Student: The target is the phage gp6-like head-tail connector protein from Streptomyces.

Target sequence: MALVTLADAKAQLNIADGDTSNDAELQGYIDAATAAVETQLGQVVDPRTVIDQLDFPQSVTSFLLRSVPVLSLTSLVSLDGSQSWTTTAPAMYVDGAAGCVTVLSGPPVKGSVLATYQAGLTSVPPNYRLAALIIVQHLWETQRGTLGTVMGGGDDSGYTAGRGFAIPRRAIELLGPQLPGVA

Starting minibinder: HFLSAKDRRNIRRRLLRMQEELAEAAARAEESGDDDDDDKDEVERLSEILDSFIQSYQDRIAPPSQ

Backbone model:
């Protein structure tokens, strides 16, 4: 399930469902807001297939995937296609939160490999969705405010992140370290 | 539980960097082709350090009372 749907963004911006004239622009803002949320959290939120190319000069029985949380390791194959590993239990254990794969039975991993896996959250916390919507609205207003001068800015203090594009402080606060109901 | 989101990002970035350094060291060892024991020792050293740090990180993010 996506962090923010196009319909969610339209509702946030008071754009009618049937008005598709800005869909490509809005999708761009959704993608940027999603990336900003994921960078702030240090994790993938929108579930997606990820492919890592990894290189293991020594045989290893434990290794890291680049993106977390890992939902499932779909395949692990050598780059030349000559070898594959069984990735399901009990052959491998995947610590999804750490992104760590441990070989429990079968051959250790060696060489250049492609790991294909699913990463992301299976359900989207409402506070993450709201943070992303705030960012979408900020991008929408900033791009249009730059072109239109009617809403010329006063001194909008409270933004200090990065030059040129600042994530609104209220969005950052929604992404705090604690997740209700996580065990 | 005791690690902030920032700490987890920083630790994982370090661990992934170490995994990449190991691959770079192994590539150097293969390119030398002269059986340099220092290159092989470095690969083994980095591998041992990385395994230790991964285990420590896993222990710090594991749920209590497993």
């Amino acid at each position: 399930m996506a962090l923010v749907t196009l319909a969610d963004a339209k509702a946030q911006l008071n754009i009618a469902d049937g008005d598709t004239s800005n869909d490509a622009e809005l999708q761009g803002y959704i993608d940027a807001a999603t990336a900003a949320v994921e960078t702030q959290l240090g994790q993938v939120v929108d579930p997606r297939t990820v492919i890592d190319q990894l290189d293991f000069p020594q045989s290893v029985t434990s290794f890291l995937l680049r993106s977390v949380p890992v939902l499932s390791l779909t395949s692990l194959v050598s780059l030349d296609g000559s070898q594959s590993w069984t990735t399901t239990a009990p052959a491998m254990y995947v610590d999804g939160a750490a992104g760590c794969v441990t070989v429990l039975s079968g051959p250790p991993v060696k060489g250049s490999v492609l790991a294909t896996y699913q990463a992301g959250l299976t359900s989207v916390p409402p506070n993450y969705r709201l943070a992303a919507l705030i960012i979408v609205q900020h991008l929408w207003e900033t791009q249009r405010g730059t072109l239109g001068t009617v809403m010329g800015g006063g001194d909008d203090s409270g933004y200090t992140a990065g030059r040129g594009f600042a994530i609104p402080r209220r969005a950052i606060e929604l992404l705090g370290p604690q997740l209700p109901g996580v065990a | 539980h005791f690690l902030s989101a920032k700490d987890r990002r920083n630790i994982r970035r370090r661990l992934l960097r170490m995994q990449e350094e190991l691959a770079e060291a192994a590539a150097r060892a293969e390119e030398s082709g002269d059986d340099d024991d220092d290159d092989k020792d470095e690969v083994e050293r980095l591998s041992e350090i990385l395994d230790s740090f991964i285990q420590s990180y896993q222990d710090r993010i594991a749920p209590p009372s497993q």

Tutor: Every structure and outcome here comes from computational prediction, with nothing measured in an assay.

Student: Does changing the binder's glutamate 20 to aspartate and serine 47 to glutamine improve recognition of the target?

Tutor: Yes, predicted recognition improves, and both changes are carried forward. Asp20, in the first helix, keeps the salt bridge to target Arg66 with a shorter side chain. Gln47, in the second helix, grazes target Val60 as well as the target Gln58 that serine brushed. Either change could be responsible.

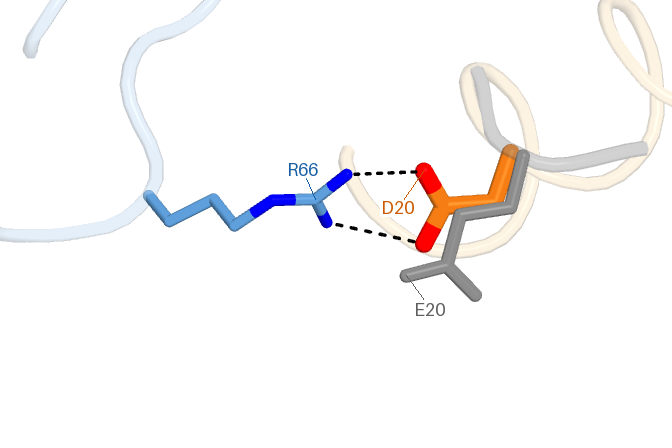
Glutamate 20 to aspartate beside target Arg66, with the old side chain gray, the new one orange and target residues blue. These views use one predicted model apiece and draw its polar contacts as dashes; some don't hold up in repeat predictions, and the text doesn't count them.

Student: Do glutamine 19 to isoleucine and alanine 26 to glutamine make a better binder than the best design so far?

Tutor: No, a far poorer one is predicted, with no reliable pose. Gln19 lay against target Phe56 and Leu64 and hydrogen-bonded to the Leu64 backbone, which isoleucine's side chain cannot do. Glutamine may also be too large where Ala26 met target Pro57.

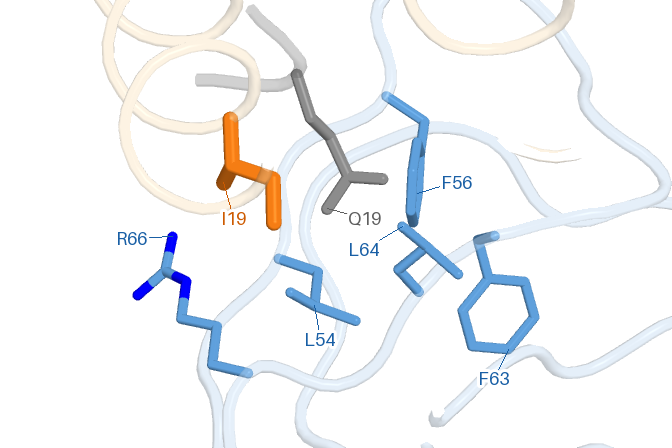
Glutamine 19 to isoleucine near target Phe56, Leu64 and Arg66.

Student: Is binding impaired by phenylalanine 2 to glutamate and isoleucine 61 to threonine?

Tutor: Yes, predicted binding is severely impaired. Position 2 has no stable contact either way. Ile61 covered target Ala97 and Ala98, whereas the smaller, polar threonine only skims target Asp95 and Ala98. That lost nonpolar contact may outweigh a new hydrogen bond from binder Arg9 to the backbone of target Leu41.

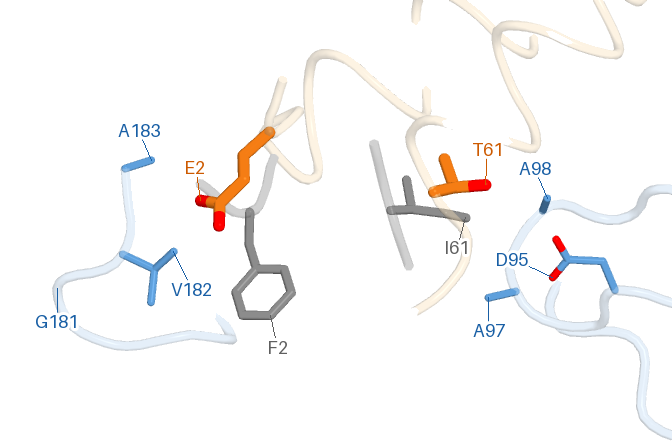
Isoleucine 61 to threonine and phenylalanine 2 to glutamate, with target Asp95, Ala97 and Ala98.

Student: Do alanine 26 to leucine and aspartate 51 to valine disrupt association with the target?

Tutor: Yes, modelled association is badly disrupted. Leu26 still meets target Pro57, but Val51 loses aspartate's faint touch on target Ser62. Binder Arg12 also loses its hydrogen bond to the backbone of target Arg66, perhaps because the helix sits slightly differently.

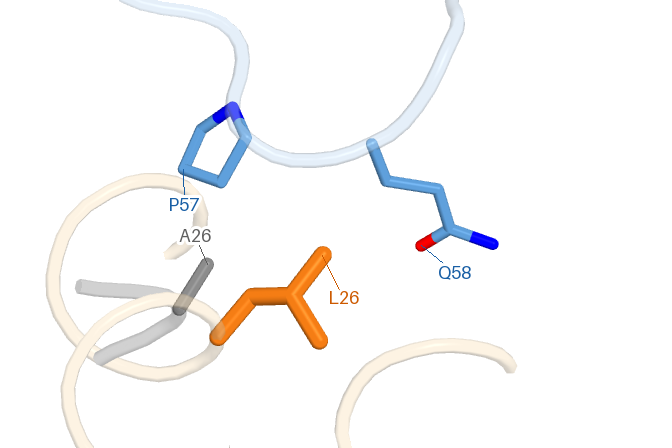
Alanine 26 to leucine beside target Pro57 and Gln58.

Student: Do arginine 9 to glutamine and leucine 16 to asparagine improve recognition?

Tutor: No, predicted recognition is about the same, so neither is kept. Gln9 stays against target Gly42 but lacks arginine's hydrogen bond to the backbone of target Gln40. Asn16 trades leucine's packing against target Leu64 and Arg66 for a hydrogen bond to Arg66, which may offset the losses.

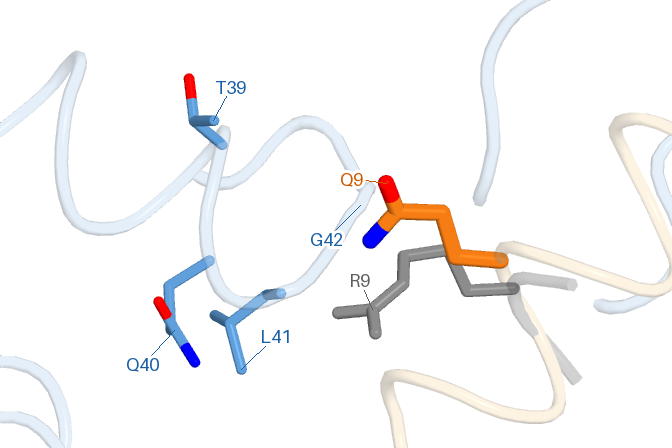
Arginine 9 to glutamine near target Gln40, Leu41 and Gly42.

Student: Do lysine 6 to leucine and serine 56 to alanine give a better binder?

Tutor: Yes, it is predicted to be better, and both changes join the best design so far. Lys6 had no lasting contact, while Leu6 rests against target Gln40 and Gly176, and binder Arg9 adds packing with target Leu41. Position 56 stays off the interface, though alanine may stabilize its helix, so the credit cannot be assigned.

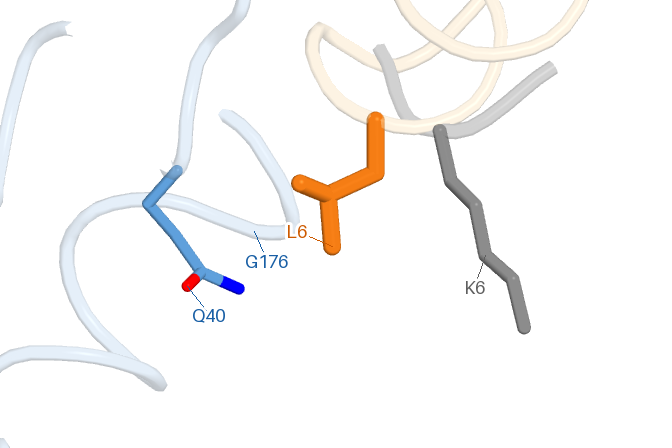
Lysine 6 to leucine beside target Gln40 and Gly176.

Student: Is binding impaired by glutamine 58 to alanine and isoleucine 61 to valine?

Tutor: Yes, it is predicted to be impaired. Binder Gln58 hydrogen-bonded to target Asp95 and lay against target Cys100, and alanine keeps neither interaction. Val61 still covers target Ala97 and Ala98, so the missing glutamine is the likelier cause. The pose also shifts, and binder Leu6 loses its contacts.

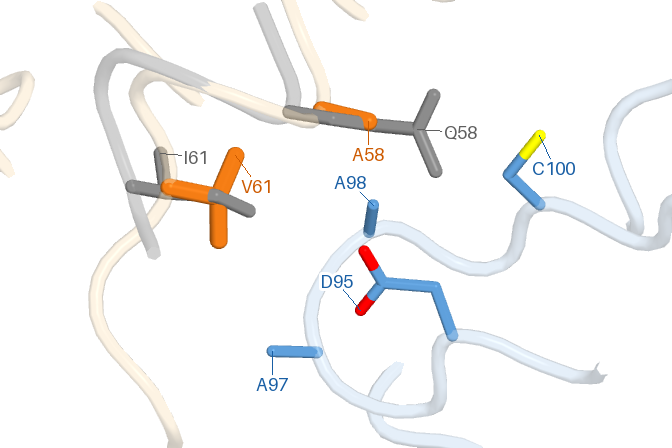
Glutamine 58 to alanine and isoleucine 61 to valine near target Asp95, Ala97, Ala98 and Cys100.

Student: Do asparagine 10 to arginine and alanine 62 to proline disrupt association?

Tutor: Yes, computed association suffers greatly. Neither original residue had a steady contact, and only Pro62 gains a faint one, with target Ala97. Proline restricts the backbone and may distort the end of the second helix. Elsewhere, binder Gln19 stops packing against target Leu64, and binder Leu6 disengages.

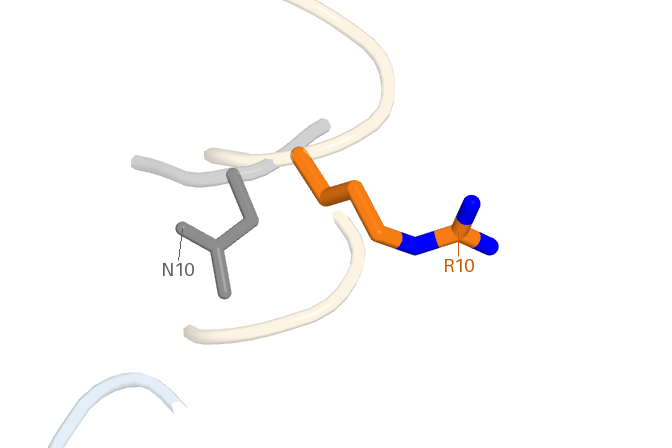
Asparagine 10 to arginine, with no target residue close enough to draw.

Student: Do alanine 23 to leucine and glutamine 58 to tryptophan improve recognition?

Tutor: No, predicted recognition worsens sharply, and no dependable pose emerges. Ala23 only brushed target Asp55 and Pro57, while binder Gln58 fitted against target Asp95 and Cys100. Both replacements are bulkier, so crowding at either site is plausible.

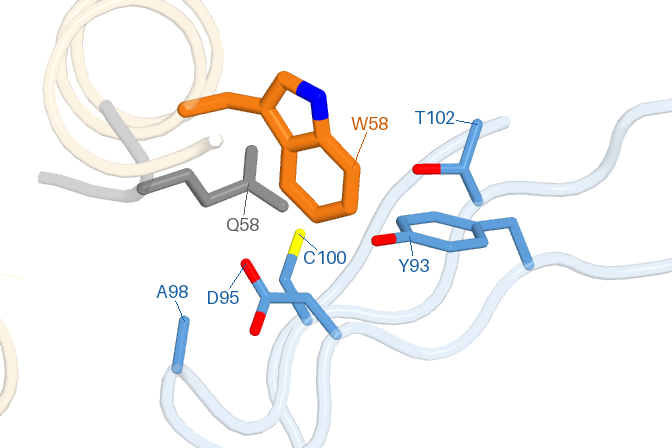
Glutamine 58 to tryptophan near target Tyr93, Asp95 and Cys100.

Student: Do leucine 22 to valine and glutamine 55 to valine make a better binder?

Tutor: No, a much poorer one is predicted. Neither original residue held the target steadily. Val22 just reaches target Pro57, Val55 stays clear, and binder Leu6 loses its contacts. This explains little, but valine branches close to the backbone and may weaken both helices.

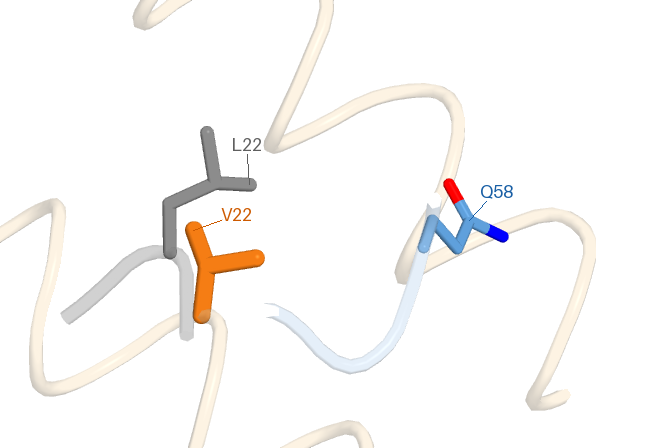
Leucine 22 to valine near target Gln58.

Student: Is binding impaired by leucine 15 to tryptophan and alanine 23 to valine?

Tutor: Yes, heavily, in the prediction. Trp15 extends leucine's contact with target Leu64 to Phe63 and Cys100, and Val23 presses on target Asp55 and Pro57, which alanine only grazed. But the pose moves, binder Gln19 leaves target Phe56, and binder Leu6 lets go. The added bulk seems to displace existing contacts.

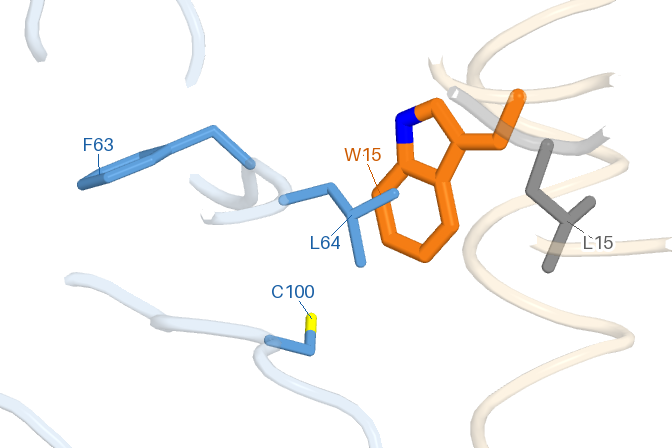
Leucine 15 to tryptophan beside target Phe63, Leu64 and Cys100.

Student: Do valine 43 to isoleucine and glutamate 44 to lysine disrupt association?

Tutor: Yes, predicted association is strongly disrupted. Both positions lacked stable contacts in the best design so far; now Ile43 meets target Pro57 and Lys44 meets target Gln58. The binder shifts, losing its Leu6 contacts and Arg9's hydrogen bond to target Gln40. Gains at one end may cost it the other.

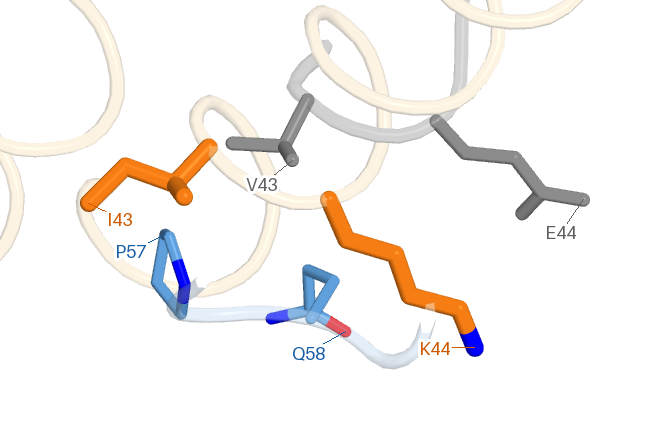
Valine 43 to isoleucine and glutamate 44 to lysine near target Pro57 and Gln58.

Student: Do arginine 12 to lysine and tyrosine 57 to methionine improve recognition?

Tutor: No, modelled recognition is far worse. Arg12 hydrogen-bonded to the backbones of target Leu65, Arg66 and Ala98 and lay against target Val68. Lysine keeps the charge but loses the Arg66 bond and the Val68 contact, and the pose shifts. Arginine's broad, forked tip probably suits this loop backbone better. Met57 touches target Ala98 as tyrosine did, but may share the blame.

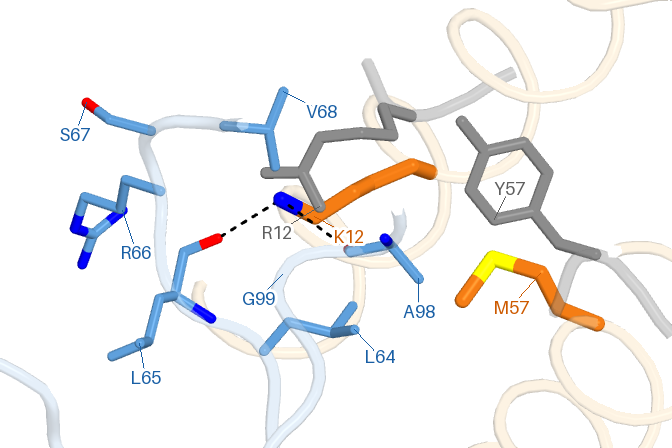
Arginine 12 to lysine and tyrosine 57 to methionine near target Leu65, Arg66, Val68 and Ala98.

Student: Do leucine 22 to phenylalanine and aspartate 51 to glutamate give a better binder?

Tutor: No, it is predicted to be far poorer. Phe22 gains contact with target Val60, Glu51 loses aspartate's light touch on target Ser62, and binder Leu6 comes away. These contacts do not readily explain so large a drop.

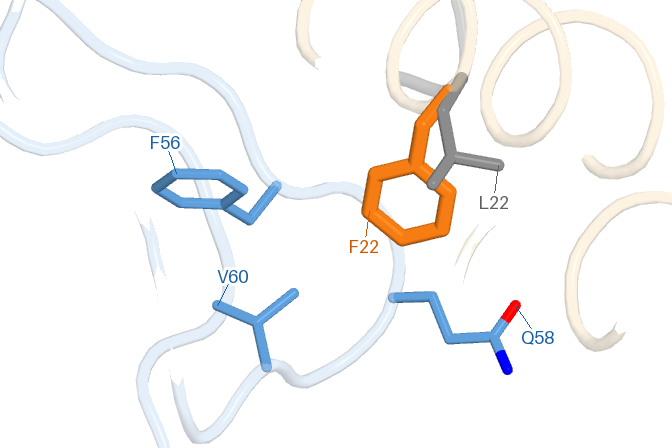
Leucine 22 to phenylalanine near target Phe56, Gln58 and Val60.

Student: Is binding impaired by arginine 12 to isoleucine and arginine 13 to histidine?

Tutor: Yes, computed binding is impaired. Ile12 keeps the contact with target Val68, but its nonpolar side chain cannot supply arginine's hydrogen bonds, a likely cause. His13 loses only a slight touch on target Thr39. Binder Leu6 and Leu15 also lose their packing.

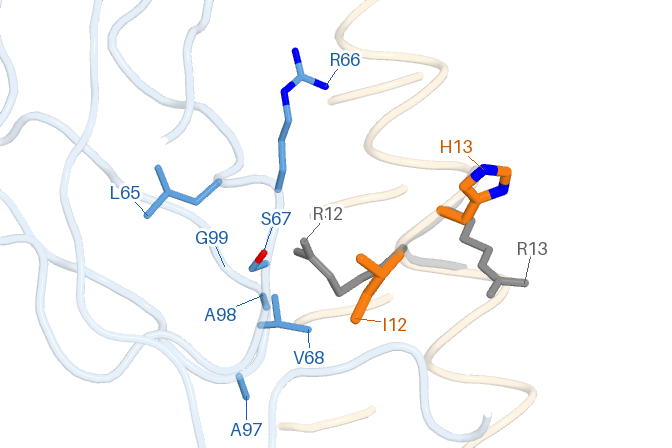
Arginine 12 to isoleucine and arginine 13 to histidine near target Leu65, Arg66, Val68 and Ala98.

Student: Do alanine 23 to histidine and isoleucine 61 to tyrosine disrupt association?

Tutor: Yes, predicted association is severely disrupted, leaving no trustworthy pose. Rings replace compact side chains facing target Asp55 and Pro57 at one site and target Ala97 and Ala98 at the other. Either ring may be too large.

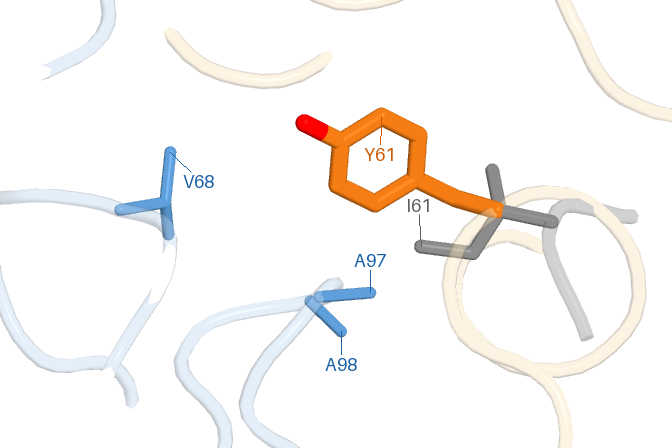
Isoleucine 61 to tyrosine, laid onto the earlier design's pose, near target Val68, Ala97 and Ala98.

Student: Do glutamine 19 to leucine and isoleucine 54 to leucine improve recognition?

Tutor: No, predicted recognition falls steeply. Leu19 loses the hydrogen bond to the backbone of target Leu64 and only skims target Phe56 and Arg66. Binder Leu54 keeps target Leu64 but trades Cys100 for Ser62 and Phe63. The pose shifts, and binder Gln58 loses its bond to target Asp95. Both nonpolar replacements at 19 accompany large drops, suggesting glutamine's hydrogen bond matters.

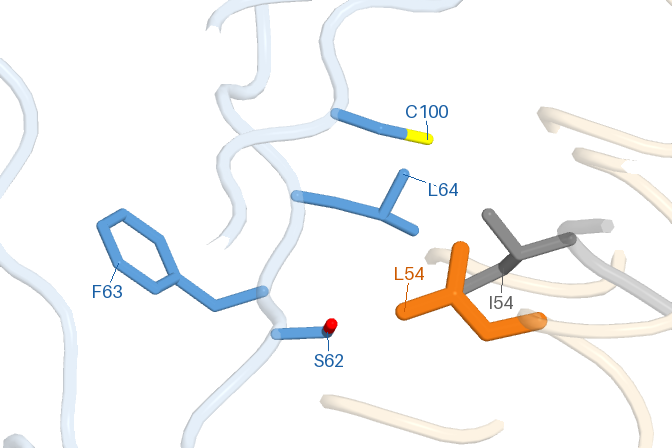
Isoleucine 54 to leucine near target Ser62, Phe63, Leu64 and Cys100.

Student: Do alanine 27 to glutamate and isoleucine 54 to valine make a better binder?

Tutor: No, the two designs are predicted to be on par, so neither change is kept. Position 27 only grazes target Pro57 either way. Val54, branched like isoleucine, preserves the packing against target Leu64 and Cys100. Binder Leu6 and Leu15 lose their contacts here too, so those losses alone need not mean a poorer design.

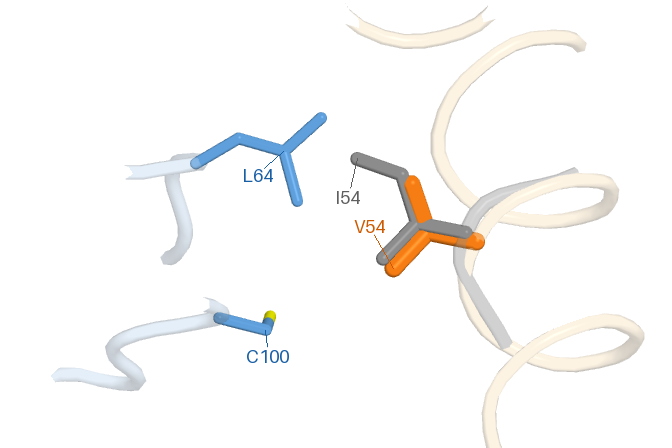
Isoleucine 54 to valine beside target Leu64 and Cys100.

Student: Which design is best overall?

Tutor: The one with lysine 6 to leucine, glutamate 20 to aspartate, serine 47 to glutamine and serine 56 to alanine. It is predicted to bind better than the start, with a confidently modelled interface.

Final sequence: HFLSALDRRNIRRRLLRMQDELAEAAARAEESGDDDDDDKDEVERLQEILDSFIQAYQDRIAPPSQ

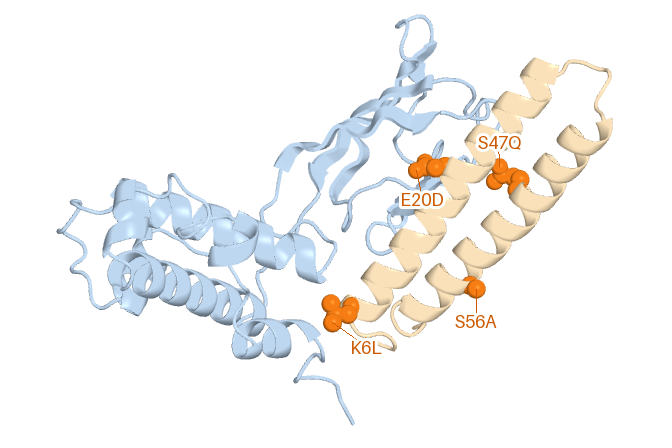
The final complex, with the target pale blue, the binder pale orange and side chains that differ from the start as orange spheres.

Student: What does this target want from a binder?

Tutor: The predictions favor hydrogen bonds to its backbone, surrounded by modest nonpolar side chains, although the paired changes make each position's role an inference. On the first helix, they favor Arg12 bonding to target Leu65, Arg66 and Ala98, Gln19 bonding to target Leu64, and a short acid at 20 facing target Arg66. Binder Leu15 and Leu16 cover target Leu64, while Leu6 and Arg9 extend the interface around target Gln40. Positions 9 and 16 tolerate polar replacements together.

On the second helix, they favor isoleucine or valine at 54 against target Leu64 and Cys100, Gln58 bonding to target Asp95, Tyr57 against target Ala98, and Ile61 over target Ala97 and Ala98. In the final model, binder Gln47 also hydrogen-bonds to target Gln58.

The predictions disfavor replacing Arg12, Gln19 or Gln58 on the binder, enlarging Ala23 or Ala26 near target Pro57, putting large rings at 15 or 61, and introducing residues that may strain the helices. Extra contacts tend not to help when they shift the binder out of its pose.